Designing a minibinder for a MIP18 family-like domain

Let's begin with a phenylalanine, flanked by two valines on a strand of our target, a MIP18 family-like domain-containing protein. A 91-residue minibinder lays its own first strand alongside it. Every structure and binding effect you will meet here is computed, and none is measured.

The target: MTEERKIEQLGEKIVEVLKTIYDPEIPVDIYELGLVYDVFVNEDFDVKILMTLTSPNCPVAESLPMEVKEKVQSIDEVHETIVELTFDPPWNQDMMSEVAKLELGFL

The starting binder: SNPSLLIMYEYTGYTEEKLEEFVEEYDAELATKEEMEEYAEELEALFAEEILERIDELGDDGKYYALEDEGGNEYFVLWEDGTLYRYVVEN

Structure prediction before any mutation:
């Protein structure tokens, strides 16, 4: 297995982990909600995740990014995990997947 | 019609020999800088401008490849002086 394929397999594992993490206010995982903006992985298996919250004043502003960091860091191959919050662009409902919109009754 | 997620991979120590192996393995085709800019401008990924920024940084000395896997996922590969950047568009 080439070095590139190993790193890409880690990227796939990261996405699967993100699908297990739920917003405490909206009962949908953060991946389907569109809260994950960007994922970076390097050859040393360092991971950076750029994410947002449904609101800048969300009371879980500290706990949700920490849960993301802890769960991604728990993947055996991962060396170091950094999670960054941004509100640029601000999240909106159109960032949700079609599946999430159906589950929440928007469609 | 939500924006696609861009996943970025960075590899250092990526020799020309490794690049040749990548080209053979993926049957990759070299693109011009201008072709890569056009491909990146057509993306509907939230942070696709990161690809354009990288192209500008690497310039005419960069080697650029755009490919699509059997599942229809798009890949942008940029290489310069031992560093390879791979961007995968999740659909």
């Amino acid at each position: 297995m080439t070095e590139e394929r190993k790193i890409e397999q880690l990227g796939e594992k990261i996405v699967e982990v993100l699908k297990t993490i739920y917003d405490p206010e909206i009962p949908v995982d953060i991946y389907e909600l569109g809260l994950v903006y960007d994922v970076f992985v390097n050859e040393d298996f360092d991971v950076k995740i750029l994410m947002t919250l449904t609101s800048p004043n969300c009371p879980v502003a500290e706990s949700l990014p920490m849960e993301v960091k802890e769960k991604v860091q728990s993947i055996d191959e991962v060396h170091e995990t950094i999670v960054e919050l941004t509100f640029d662009p601000p999240w909106n409902q159109d960032m949700m997947s079609e599946v999430a919109k159906l589950e929440l009754g928007f469609l | 019609s939500n924006p696609s997620l861009l996943i970025m991979y960075e590899y250092t120590g990526y020799t020309e020999e490794k690049l040749e192996e990548f080209v053979e393995e993926y049957d990759a085709e070299l693109a011009t800088k201008e072709e890569m800019e056009e491909y990146a401008e057509e993306l509907e990924a939230l942070f696709a401008e990161e690809i354009l920024e990288r192209i500008d940084e690497l310039g005419d000395d960069g080697k650029y490849y755009a490919l699509e896997d059997e599942g229809g996922n798009e890949y942008f590969v940029l290489w310069e002086d031992g560093t390879l950047y791979r961007y995968v568009v999740e659909n």

Binder Met8 and Glu10 rest against that phenylalanine, Phe40, and make backbone hydrogen bonds to target Val39, Val41 and Glu43. Each trial alters the best design so far, which we'll call the current lead.

With Y9N in place, the binder appears in the model to fall far short of the starting design. Binder Tyr9, on the first strand, sits against target Ile7, Glu8, Gly11 and Val41, between a helix and a strand. Asparagine gives no reliable bound pose, probably being too small and polar for this patch.

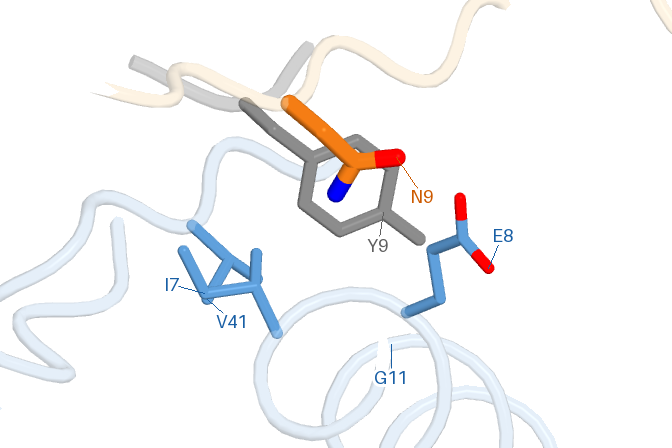
Y9N, with the old side chain gray, the new one orange, and target Ile7, Glu8, Gly11 and Val41 blue. Here and below, any dashes link polar atoms that lie close in one sampled model; the discussion ignores those that don't recur across predictions.

Applied to the current lead, Y9L is predicted to be roughly binding-neutral. Leucine gives up target Glu8 and Gly11 but holds Ile7 and Val41, while binder Leu5 and Leu6 pick up target Tyr37. Covering the two hydrophobic residues may be enough. We keep tyrosine.

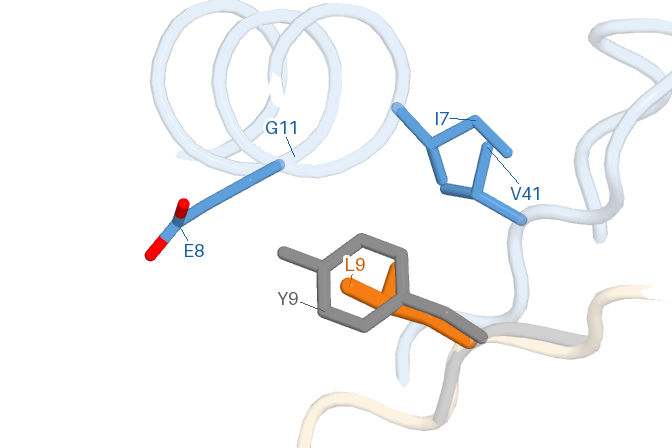
Y9L beside target Ile7, Glu8, Gly11 and Val41.

With I7E, predicted affinity drops sharply. Binder Ile7, on the same strand, leans on target Val39, and the variant cannot be placed with confidence. Burying a charge against valine is the likely cost.

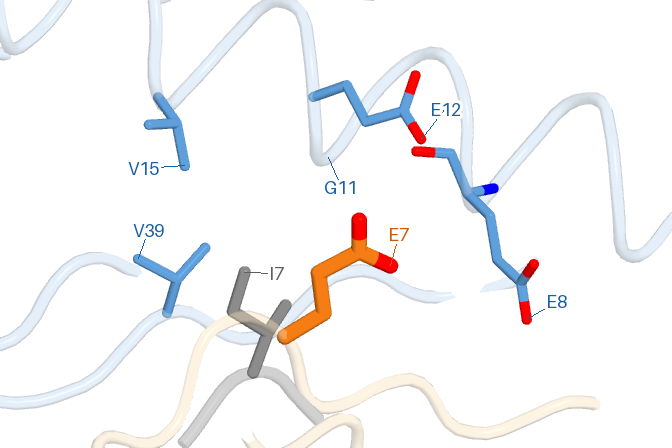
I7E laid onto the earlier pose, with target Glu8, Gly11, Glu12, Val15 and Val39.

The sequence containing Y9W is expected to bind more loosely. No dependable pose replaces tyrosine's fit against target Ile7 and Val41. Tryptophan offers plenty of nonpolar surface, so its bulk may be the problem.

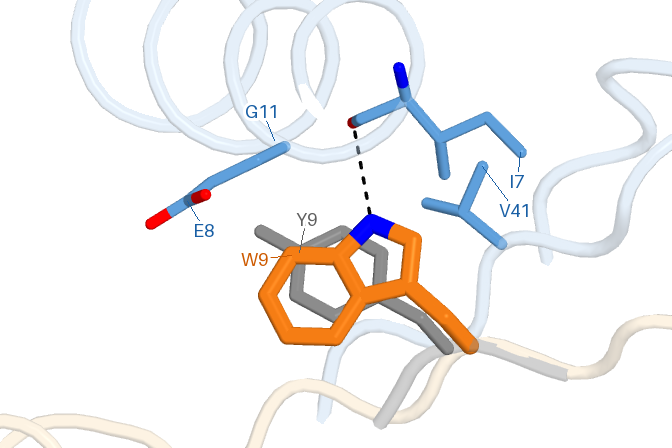
Y9W beside target Ile7, Glu8, Gly11 and Val41.

With M8F in place, the modelled binder about matches the current lead. Like methionine, phenylalanine touches target Phe40 and bonds through its backbone to Val39 and Val41. Either hydrophobic side chain seems to serve, and methionine stays.

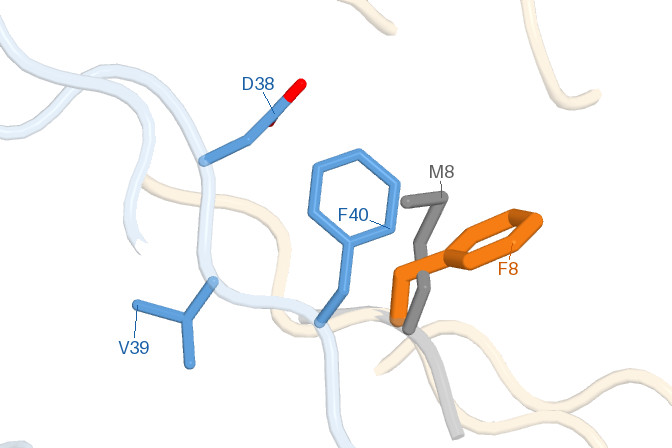
M8F beside target Asp38, Val39 and Phe40.

Applied together, Y9L and E10R strongly disfavor predicted binding. Binder Glu10 normally rests on target Phe40 and pairs with Val41 and Glu43, but now no clear pose emerges. Since Y9L alone is neutral, suspicion falls on arginine, at least in this combination.

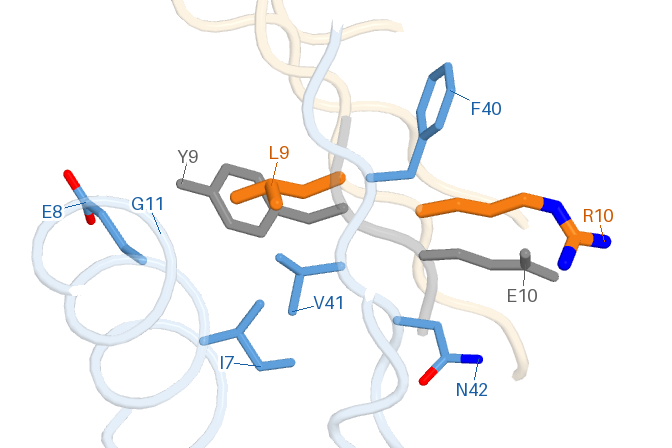
Y9L and E10R with target Ile7, Glu8, Gly11, Phe40, Val41 and Asn42.

After Y9K, affinity is expected to fall steeply. The pose becomes uncertain, plausibly because lysine brings a charge to where tyrosine covers target Ile7 and Val41. Nearby target Glu8 apparently cannot compensate.

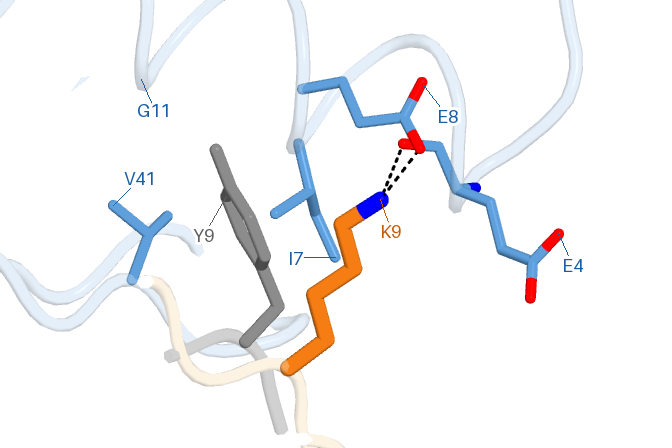
Y9K with target Glu4, Ile7, Glu8, Gly11 and Val41.

The sequence containing Y9S and T12L is predicted to bind more loosely. Serine removes the ring lying on target Ile7, and leucine removes the hydroxyl with which binder Thr12 bonds to target Glu43. There is no trustworthy pose, and we cannot divide the blame.

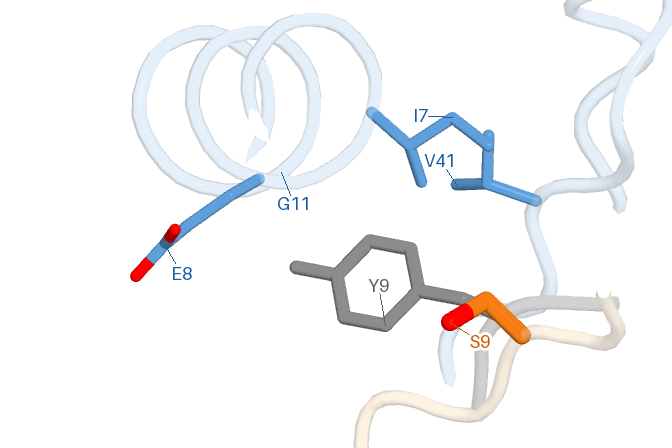
Y9S beside target Ile7, Glu8, Gly11 and Val41.

With L5N and L6F, the binder is computed to underperform the current lead badly. Early in the strand, binder Leu5 nestles against target Tyr31, Val36 and Asp38, whereas Leu6 only grazes Asp38 and Val39. The variant has no settled pose. Lost hydrophobic packing could explain that, but so could the added ring.

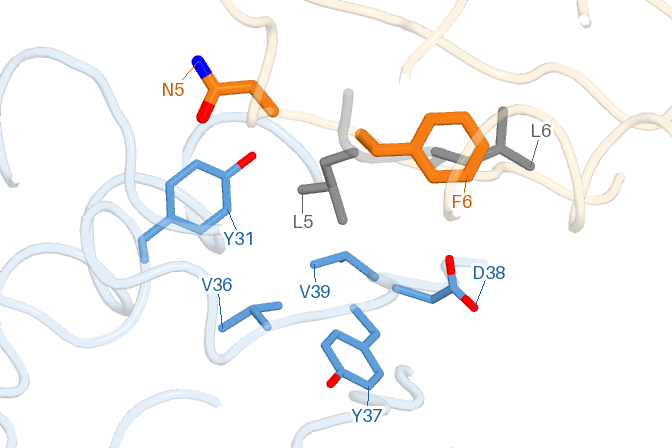
L5N and L6F with target Tyr31, Val36, Tyr37, Asp38 and Val39.

Applied to the current lead, E25D favors predicted binding. This swap shortens an acidic side chain in the binder's first helix. Neither version touches the target steadily, so the contacts don't explain the gain. We carry Asp25 forward.

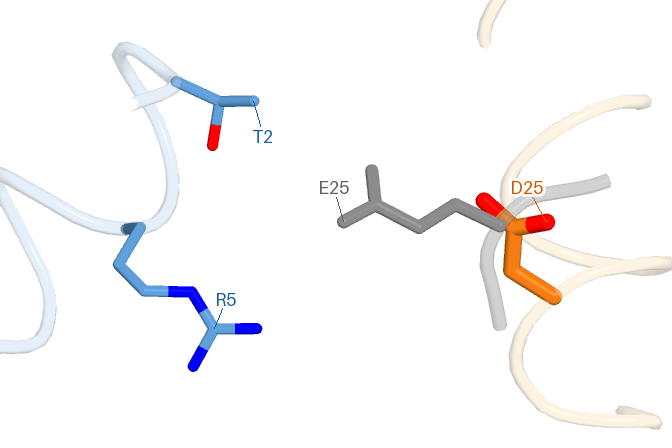
E25D with target Thr2 and Arg5.

Given L5K and K18N, modelled affinity decreases greatly. Binder Leu5 here contacts target Val36, Asp38 and Val39, while Lys18, in the first helix, only brushes target Glu4. No convincing pose remains. A charge among valines is the likelier culprit, though neither swap is tested alone.

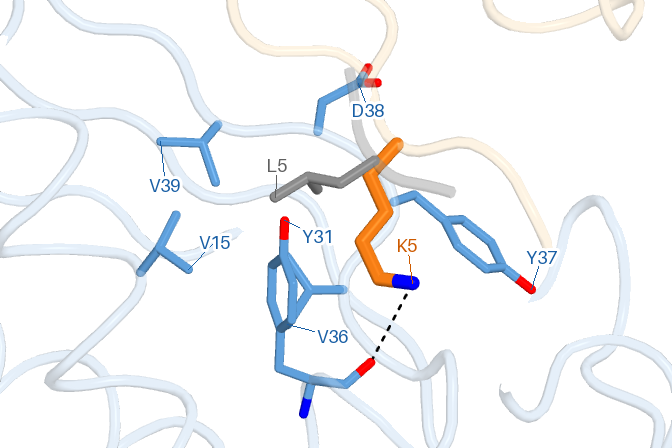
L5K with target Val15, Tyr31, Val36, Tyr37, Asp38 and Val39.

The sequence containing Y11L is predicted to bind more tightly. On the binder's first strand, leucine gives up tyrosine's hydrogen bond to target Glu8, keeps Glu4 and Ile7, and adds Glu3. Binder Arg86 also gains a salt bridge to target Glu4, perhaps because the smaller side chain makes room. Leu11 joins the current lead.

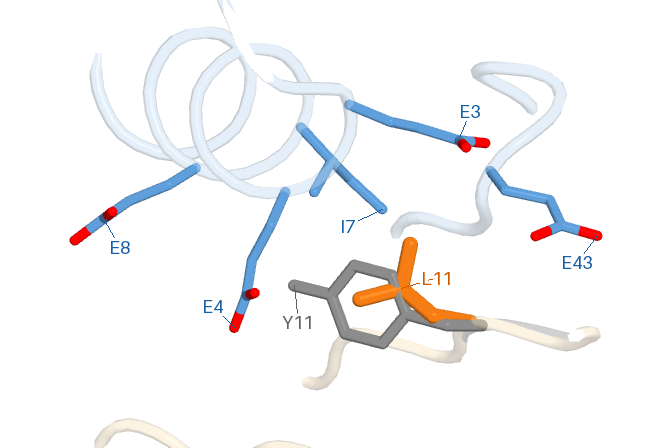
Y11L with target Glu3, Glu4, Ile7, Glu8 and Glu43.

With R86I in place, the modelled binder trails the current lead by a wide margin. Arg86, on the binder's fourth strand, forms salt bridges with target Glu4 and Glu8. Isoleucine can make neither, and the pose becomes doubtful, suggesting that this acidic helix wants a positive partner here.

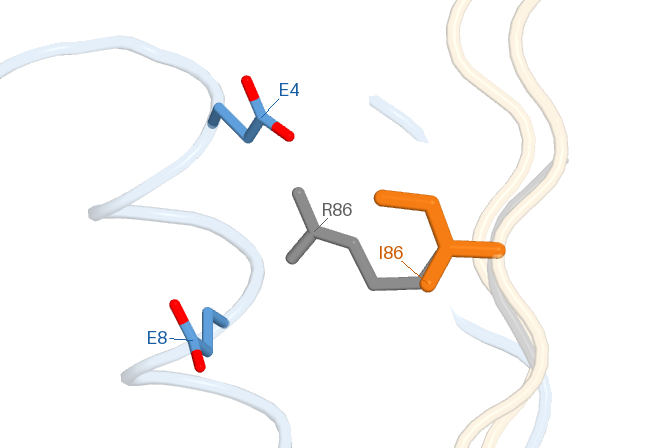
R86I laid onto the earlier pose, with target Glu4 and Glu8.

Together, F22I and L43N heavily disfavor computed binding. Neither binder Phe22, in the first helix, nor Leu43, in a loop, holds the target steadily, and the new Ile22 merely skims target Glu4. Yet contacts elsewhere with target Glu3, Glu4 and Tyr31 disappear. Perhaps the binder's own fold is disturbed.

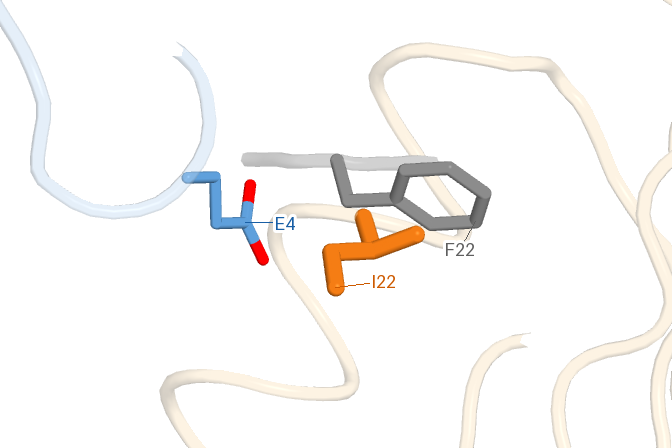
F22I with target Glu4.

With P3G and T12D, affinity is expected to increase greatly. In the binder's opening loop, Pro3 touches target Ser97, whereas Gly3 makes a backbone hydrogen bond to target Tyr31. Binder Ser1 and Asn2 now engage target Met95, possibly because glycine frees the loop. Binder Asp12 keeps the backbone bond to target Glu43 but trades threonine's other hydrogen bond for packing, with like charges close. Binder Leu6 lets go of target Tyr37 and Asp38, and target Gly11 passes from binder Tyr9 to Ile7. Neither swap can take sole credit, and both go forward.

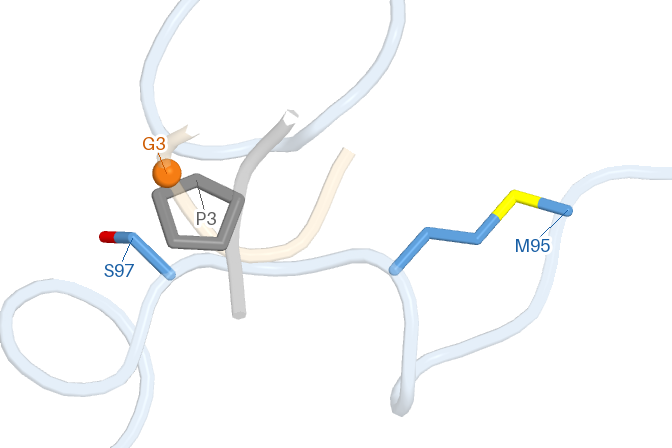
P3G with target Met95 and Ser97.

The sequence containing K18R and L46F is predicted to bind far more loosely. Binder Arg18 gains salt bridges to target Glu3 and Glu4, where lysine has no steady partner. In the binder's third helix, Leu46 touches only target Pro89, and phenylalanine adds Tyr37 and Leu50. But the opening loop loses its hold on target Met95 and Tyr31, which may outweigh those additions.

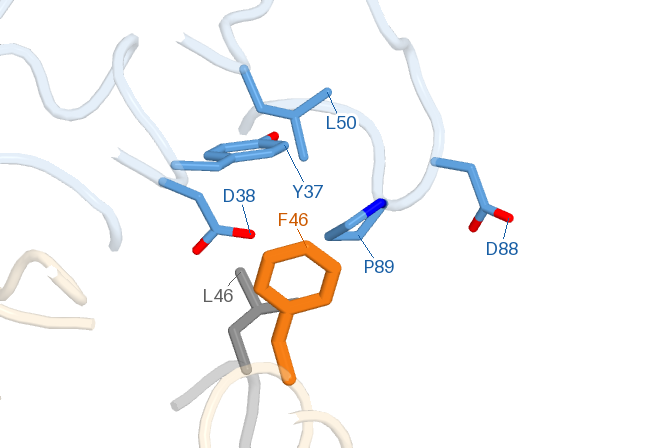
L46F with target Tyr37, Asp38, Leu50, Asp88 and Pro89.

With L46F alone, the modelled binder also falls far behind the current lead. The ring makes the same new contacts, while the opening loop leaves target Met95 and binder Ile7 leaves target Gly11. So this swap suffices for the loss, perhaps because its bulk shifts how the binder sits.

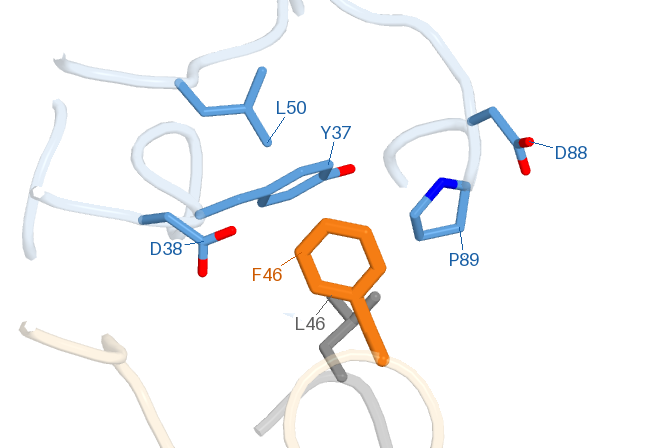
L46F beside target Tyr37, Asp38, Leu50, Asp88 and Pro89.

Applied to the current lead, K18R and R86L strongly disfavor predicted binding. Binder Arg18 again bridges to target Glu3 and Glu4. Binder Arg86 by now only grazes target Glu4 and Glu8, and leucine makes no lasting contact. Binder Asn2 also loses target Met95, and Leu46 loses target Pro89. Either swap could be responsible.

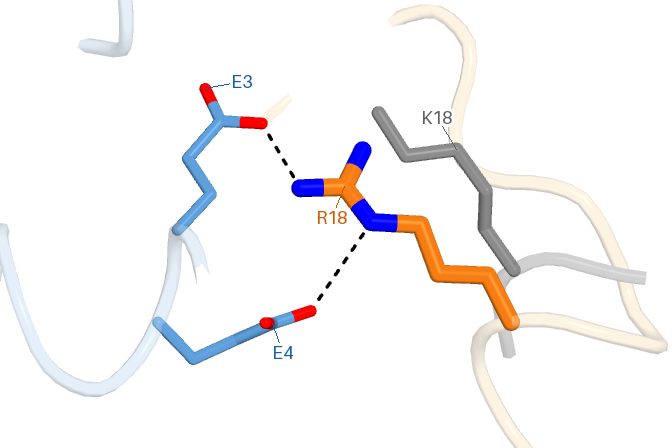
K18R with target Glu3 and Glu4.

Our best design therefore carries P3G, Y11L, T12D and E25D. It is predicted to bind far better than the start, with a confidently modelled interface.

Its sequence: SNGSLLIMYELDGYTEEKLEEFVEDYDAELATKEEMEEYAEELEALFAEEILERIDELGDDGKYYALEDEGGNEYFVLWEDGTLYRYVVEN

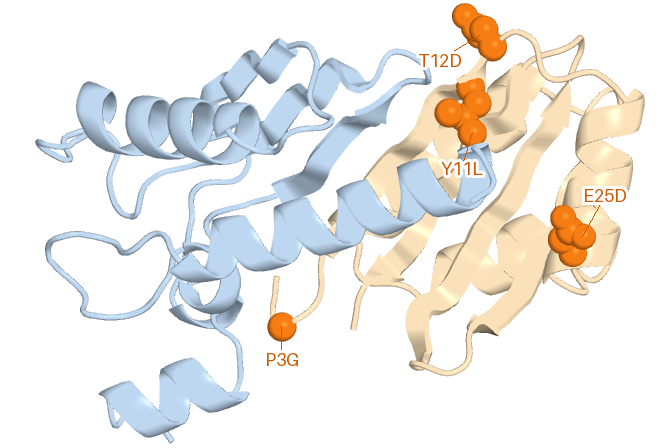
The final complex, target pale blue and binder pale orange, with side chains that differ from the start as orange spheres.

So what does this target want? The predictions favor a binder strand whose backbone pairs with target Val39, Val41 and Glu43, supported by hydrophobic side chains. On the binder, that means leucine at 5, isoleucine at 7, methionine or phenylalanine at 8, tyrosine or leucine at 9, and leucine over tyrosine at 11, with glutamate retained at 10.

Around that strand, they favor an opening loop that reaches target Tyr31 and Met95, as seen with binder Gly3 and Asp12 together. They also favor binder Arg86 near the acidic helix, Leu46 against target Pro89 and, for unexplained reasons, binder Asp25.

They warn against charged or small polar residues at binder positions 7, 9 and probably 5, against tryptophan at 9 or phenylalanine at 46, and against replacing binder Phe22 and Leu43 together. Extra contacts in one place can come with losses in another, so judge each swap across the whole interface.